Minibinder changes against a Desulfovibrionaceae ribosome-associated protein

A lone histidine sits in a loop of the binding site on this ribosome-associated protein from Desulfovibrionaceae, among helices rich in charged residues. The starting binder has 74 residues in three helices. All structures and binding outcomes here come from computation, and none from measurement.

Target: MNEYDENEYTERKSKSQLKREMLELQALGEALCALSTEIIKRLPIPEDIRAAALESKSVTKHEARRRHMQYMGRLVRESKQLDELREVMKRLEDKHSGESQQFKRIEKWRDRLVAGEMDLIEEILAEYPDADRQRLRQLARNAASEIKKNKPPKSSRELFRTLRKITQQ

Starting binder: MTEEEIEEEIMKEAKEIEKLLEENFPEEEKKNLKRPIKVLMREYEYGEEGELTAEELLNFLREFKKLIEEVISS

Folding the sequences together gives this model.
């Protein structure tokens, strides 16, 4: 039976559940601080939370940053906006639209180019004549090399961004 | 640290966090705890150049791992 009070109009949570919600709220606060200033300025979040996230960009000393994250965590917890913050994060997750047809097309193009399907470049140019053939070829080869050498995928990311830019025009 | 070394640490830390969440949290809560990571990883991978740096992402992952470990040990 719930032991919090004689009034059960509010939802009751175990101590373990509360601890895990506080973990999530702290993670949300720290993620907000890590986002770019441009994104933070546009988010539908309380102004004190926005101001703390923007201020975090100038907090560089380790101890001051730790205190700032504790402050941010308190603001997020006291807002009582867990569901709203979850929706904010869901919208940010969908910003790059891992499920959109355009995103999937671009992602498939990148994967095929990295796998060596260089004839695809001519198909892309047929649809987007202003695209840079030589740059696409170079990025695809560099990305394939990065995968073979187990290096971070810098060229693969740049290839994706290049393809996205081409298709958005 | 070089950007390449930071990115290698990012991959390592993300994998360790995934393991901690898999081993210690129920399914619905894992989804909610993973979402901030997924958002930042996607912003790093697919966002405009310079919007989220490798150092910022690594710092988030390290701080989040510390929080997870504190919750698990308490």
């Amino acid at each position: 039976m719930n032991e919090y009070d004689e009034n059960e109009y509010t939802e009751r949570k175990s101590k373990s559940q509360l601890k895990r919600e506080m973990l999530e709220l702290q993670a949300l606060g720290e993620a907000l601080c890590a986002l770019s200033t441009e994104i933070i300025k546009r988010l539908p979040i309380p102004e004190d939370i926005r101001a703390a996230a923007l201020e975090s960009k100038s907090v560089t000393k380790h101890e001051a940053r730790r205190r700032h994250m504790q402050y941010m965590g308190r603001l997020v917890r006291e807002s009582k906006q867990l569901d709203e913050l979850r929706e904010v994060m869901k919208r940010l997750e969908d910003k790059h639209s891992g499920e959109s047809q355009q995103f999937k097309r671009i992602e498939k193009w990148r994967d095929r180019l990295v796998a060596g399907e260089m004839d695809l470049i001519e198909e892309i140019l047929a649809e987007y004549p202003d695209a840079d053939r030589q740059r696409l070829r170079q990025l695809a080869r560099n990305a394939a090399s990065e995968i073979k050498k187990n290096k971070p995928p810098k060229s693969s990311r740049e290839l994706f961004r290049t393809l996205r830019k081409i298709t958005q025009q | 640290m070089t950007e390449e070394e930071i990115e290698e640490e990012i991959m390592k830390e993300a994998k360790e966090i995934e393991k901690l969440l898999e081993e210690n949290f129920p399914e619905e809560e894992k989804k909610n705890l993973k979402r901030p990571i997924k958002v930042l990883m996607r912003e790093y991978e697919y966002g405009e150049e310079g919007e989220l740096t490798a150092e910022e992402l690594l710092n988030f992952l390290r701080e989040f791992k510390k929080l997870i470990e504190e919750v698990i040990s308490s």

Each trial alters the parent, the best design so far, and its changes carry forward only where stated. Changes always refer to binder residues.

Trial 1 makes L33F+R35A+E45M, and predicted affinity falls. F33 adds contact with target R20, but the other changes remove the middle helix's salt bridges to target E93 and R110. The extra packing probably cannot repay the lost charge pairing.

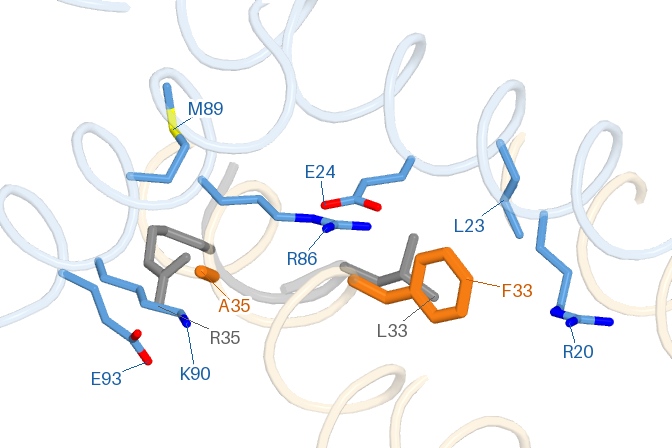
R35A and L33F near target R20, L23 and E93, with old side chains gray, new ones orange and target residues blue. Each close-up shows one of several predicted models, with close polar atoms joined by dashes; a bond that most other predictions lack is treated as absent in the text.

Trial 2, E4D+Y44F+E63A, leaves predicted affinity about level. D4 pairs with target K154, F44 keeps the tyrosine's contacts, and A63 removes a negative charge near target E30. Packing lost elsewhere may offset these gains.

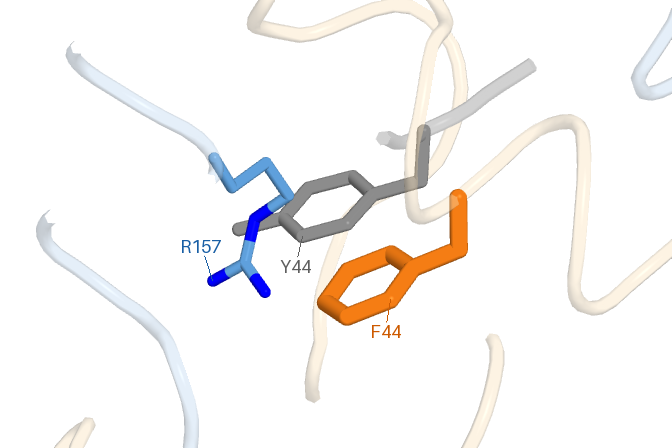
Y44F beside target R157.

With E7N+G47F+E51M+S74R in trial 3, predicted affinity falls sharply. No reliable pose emerges, so the cause is uncertain. The parent's G47 bonds to target R161 through its backbone, in a loop that may not accommodate phenylalanine, and N7 lacks the charge that paired with target R157.

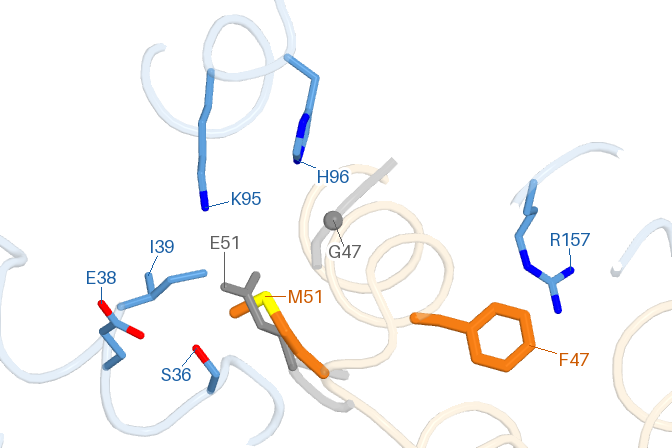
E51M and G47F laid onto the parent's pose, near target S36, I39 and H96.

Trial 4 introduces E7F+L40F+Y46L and is far inferior by the score. F7 spreads over the target's N150 to P153 loop but forfeits the R157 salt bridge, while F40 shifts off target L35. L46 still touches target F103 and F160, yet loses H96 and the hydrogen bonds to E107 and R164. Nonpolar contact seems a poor substitute for these polar links.

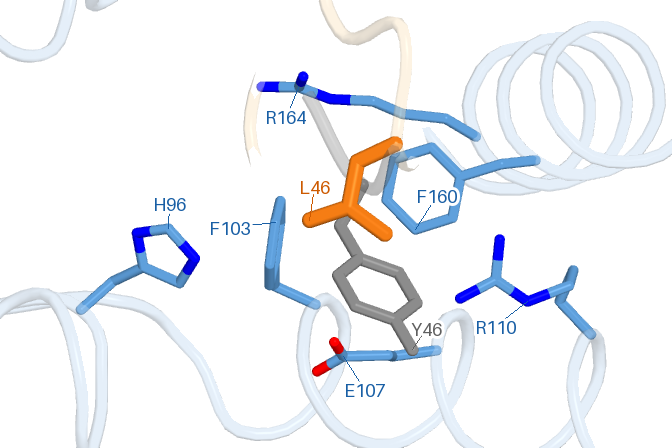
Y46L among target H96, F103, E107 and F160.

For trial 5, E43Y+Y44W+Y46N, the predicted effect is strongly negative, and the binder cannot be placed with confidence. Plausibly, Y43 cannot replace the glutamate's pairing with target K95, and N46 is too small to cover the target's phenylalanines.

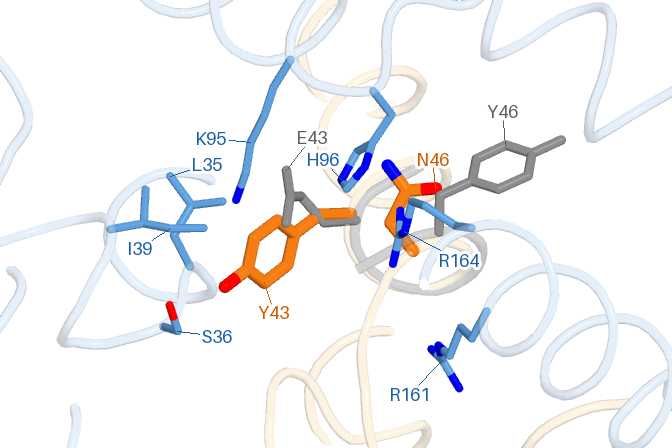
Y46N and E43Y superimposed on the parent's pose, near target K95, H96 and R164.

Trial 6 makes E4D+T53D+L67N, and predicted affinity rises. D4 again bridges to target K154, D53 has no consistent partner, and N67 largely withdraws from target L23 and Q26. Packing grows along the middle helix, but since E4D also appeared in a level trial, the source of the gain is unclear. This becomes the parent.

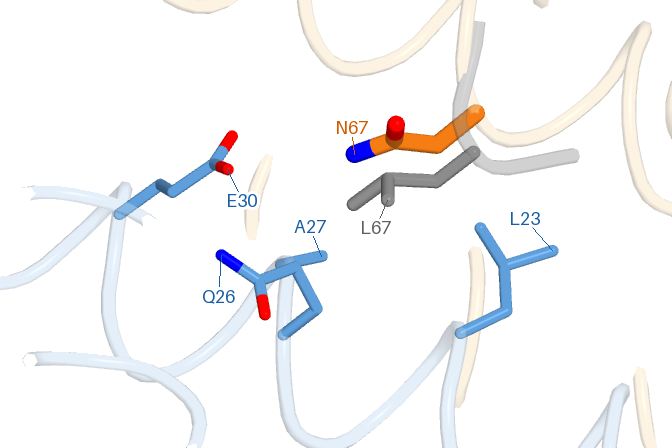
L67N beside target L23, Q26 and E30.

The predicted effect of F25D+Y46F+E56R in trial 7 is negative. D25 trades packing on target L23 for a salt bridge to R20. F46 lacks the hydroxyl that bonded to target E107, and also loses H96 and R164. R56 puts a positive charge by target R65, where glutamate had paired. These last two changes are the likelier costs.

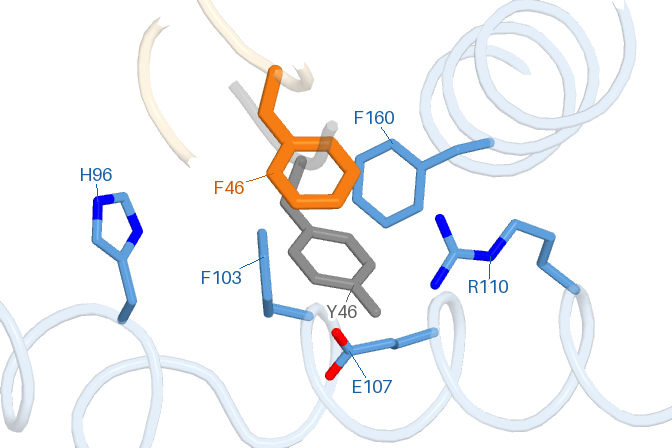
Y46F near target H96, F103 and E107.

Trial 8, E63L+N67D+V71L, has essentially no predicted effect. L63 packs on target E30, R66 and M69, and L71 reaches target R20. D67 inherits both the attraction to target R66 and the repulsion from E30, so the charge has mostly just moved along the third helix.

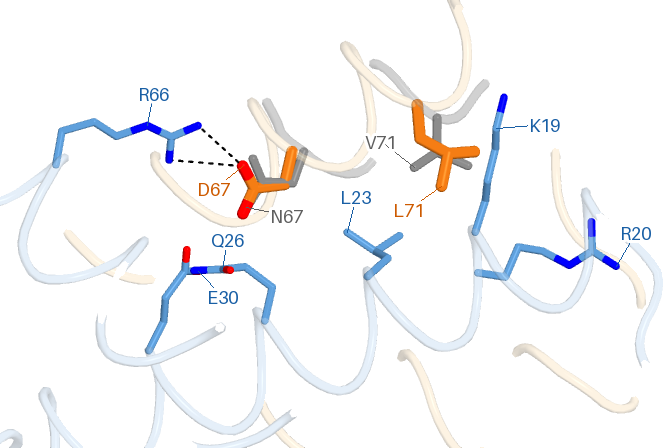
V71L and N67D facing target K19, R20, E30 and R66.

Predicted affinity also holds steady in trial 9, with F25M+E45Q+N67Y. M25 lets go of target L23 and Q45 loses the bridge to target R110, while Y67 packs on target L23 and Q26 and hydrogen-bonds to E30. Gains and losses may cancel.

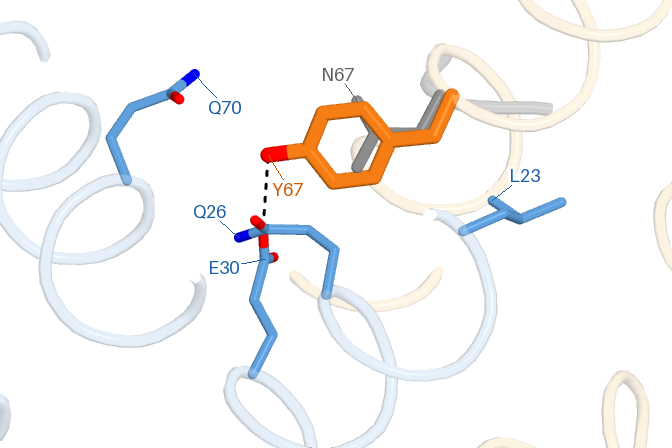
N67Y against target L23, Q26 and E30.

Trial 10 brings E8L+Y44F+E56A and is superior by the score. L8 offers target P152 a nonpolar partner, which should suit a proline ring better than glutamate does. F44 keeps its packing on target R157 without the hydrogen bond. A56 retains target A34 but surrenders salt bridges to K57 and R65, apparently an affordable loss. All three carry forward.

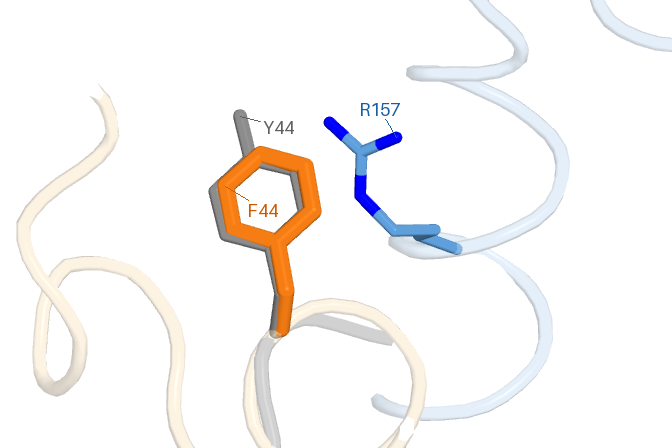
Y44F next to target R157.

In trial 11, L8F+P36F+E49W+K66D, predicted affinity falls. F8 still meets target P152, W49 leaves target R161, and D66 has no stable contact. F36 touches more of the target, adding E24, L28 and A31, yet binder residues 44 and 47 lose their backbone bonds to target R161. The bulkier ring may pry the middle helix out of position.

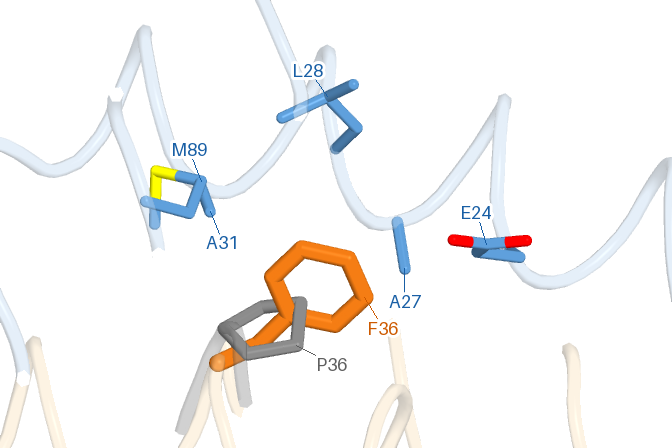
P36F among target E24, A27, L28, A31 and M89.

Trial 12, R42P+E49M+I68P, is far inferior by the score. P42 loses the hydrogen bond to the backbone of target E93, P68 leaves target L23, and M49 moves from target R161 to R157. Proline has no backbone amide hydrogen, so these two probably distort their helices.

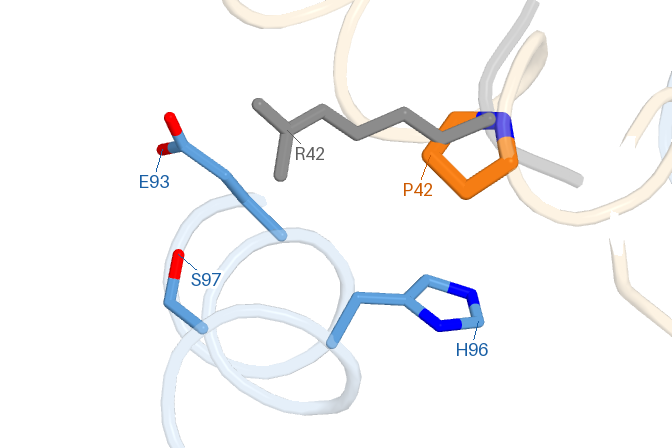
R42P by target E93 and H96.

E3Q+E43P+E48W, in trial 13, has a negative predicted effect. Three salt bridges disappear, to target K154, K95 and R164 respectively, and P43 also loses the hydrogen bond to target H96. Removing acids from this basic surface is a likely cost, perhaps compounded by another helical proline.

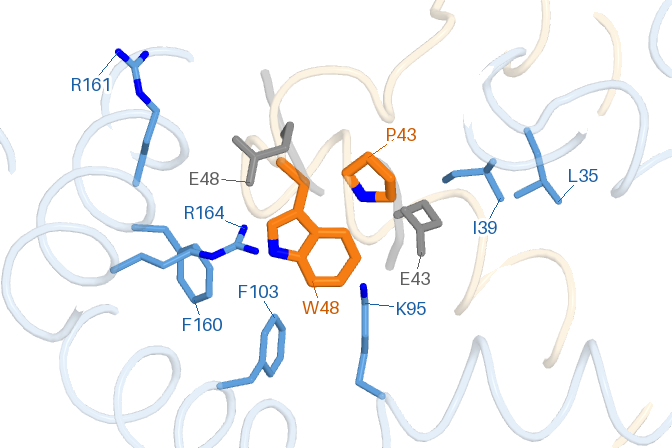
E43P and E48W near target K95, R161 and R164.

Trial 14 combines E7D+R42N+F44L+E51A, and predicted affinity rises. D7 keeps the bridge to target R157 but drops K154, N42 keeps the bond to target E93's backbone, and L44 packs on target R157 without the R161 bond. A51 bonds backbone to backbone with target S36, while binder D53 now engages target A34 and K57. A better-seated binder loop may explain the gain. This is the new parent.

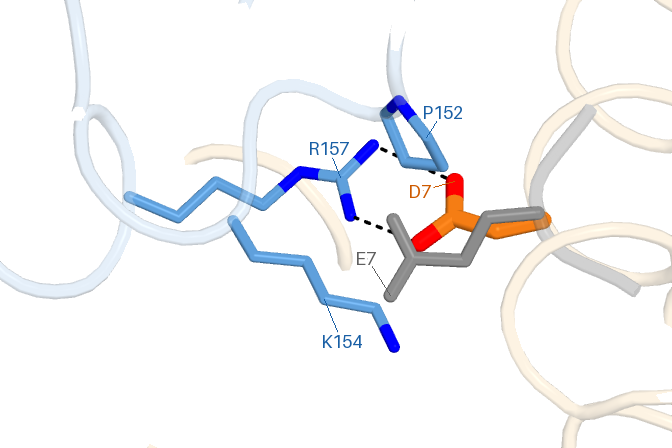
E7D beside target P152, K154 and R157.

Predicted affinity falls with L8Q+Y46W+A51N in trial 15. Q8 puts a polar group against target P152, and N51 keeps the target S36 bond while adding I39. W46 reaches target R110 but loses the hydrogen bond to E107, suggesting that a larger ring does not replace tyrosine's hydroxyl.

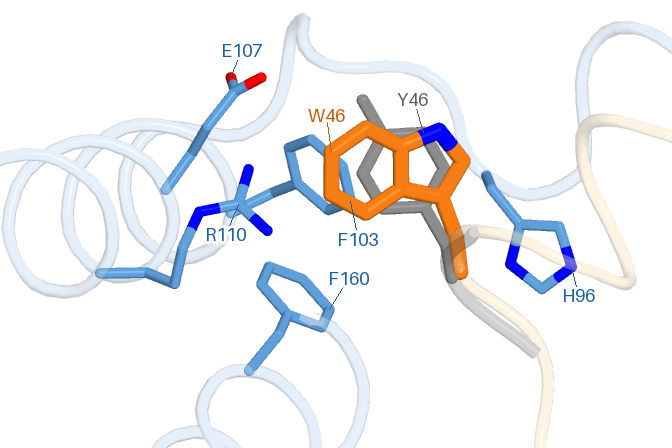
Y46W among target H96, F103, E107 and R110.

Trial 16 makes D7E+V39W+F64V, with a strongly negative predicted effect. E7 keeps the aspartate's contacts. W39 adds target A31 and L35 to the valine's M89, L92 and E93, but nearby binder N42 loses its hydrogen bond, which suggests crowding. The smaller V64 no longer reaches target L23.

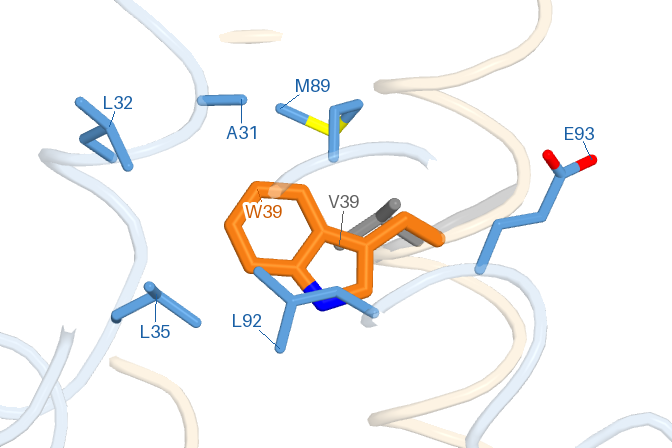
V39W among target A31, L35, M89 and L92.

Trial 17, K38Q+L52V+E63Q, scores about even with the parent. Q38 packs on target E93 as lysine did, and positions 52 and 63 only graze the target before and after. Binder D53 loses its bridge to target K57 at no evident net cost.

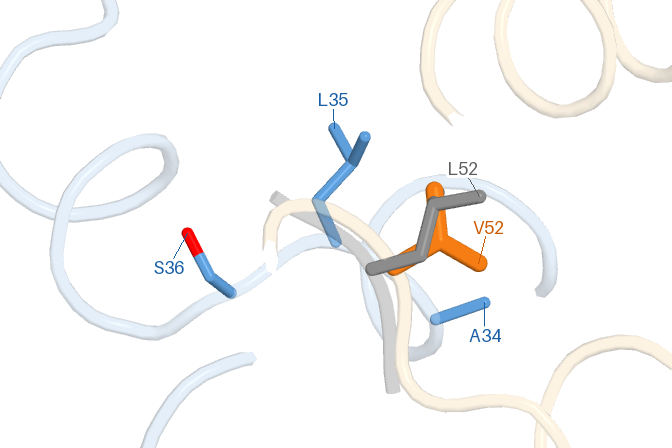
L52V near target A34, L35 and S36.

Trial 18, R35N+F60Y+F64T, is inferior by the score. Y60 adds a hydrogen bond to the backbone of target A27, but N35 loses the bridge to target E93, and T64 leaves target L23 and A27. The binder loop also loses its backbone bonds to target A34 and S36. Shortening residues 35 and 64 probably outweighs the new bond.

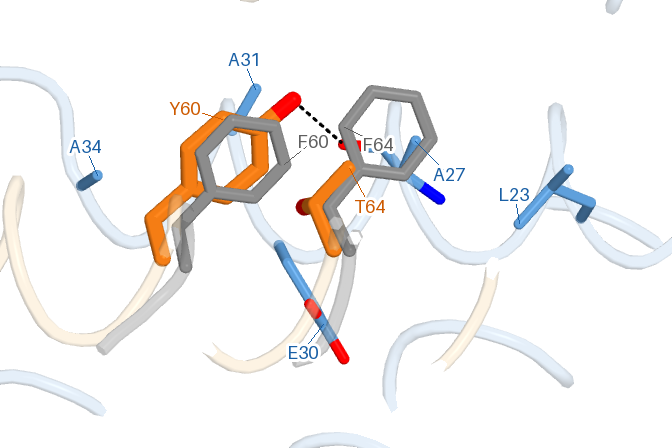
F60Y and F64T facing target L23, A27 and E30.

The best design comes from trial 14 and carries E4D+E7D+E8L+R42N+Y44L+E51A+T53D+E56A+L67N. It is far superior to the start by the score, with a confidently predicted interface.

Final binder: MTEDEIDLEIMKEAKEIEKLLEENFPEEEKKNLKRPIKVLMNELEYGEEGALDAEALLNFLREFKKNIEEVISS

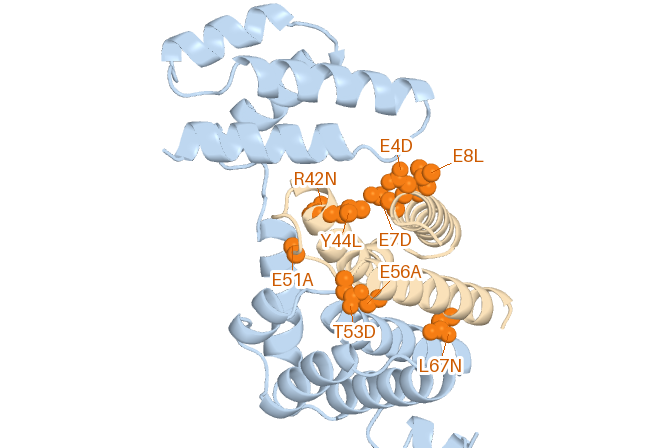
The final complex, with the target pale blue, the binder pale orange and side chains that differ from the start as orange spheres.

No change was tested alone, so preferences at single positions remain inferences. The predictions favor a middle helix carrying R35 against target E93, compact nonpolar residues at 36, 39 and 40, and E43 against target K95 and H96. They favor tyrosine at 46, covering target F103 and F160 while bonding to E107; every replacement came in a losing trial.

Around that core, the predictions favor binder acids at 4, 7 and 48 for target K154, R157 and R164, leucine at 8 for target P152, and phenylalanines at 60 and 64 over the target helix from L23 to A31. Glycine at 47 and alanine at 51 suit a loop that binds through its backbone, while binder positions 63 and 67 tolerate varied chemistry. The predictions argue against new helical prolines, bulky rings at 36 or 39, a positive charge at 56, and giving up several salt bridges for extra packing.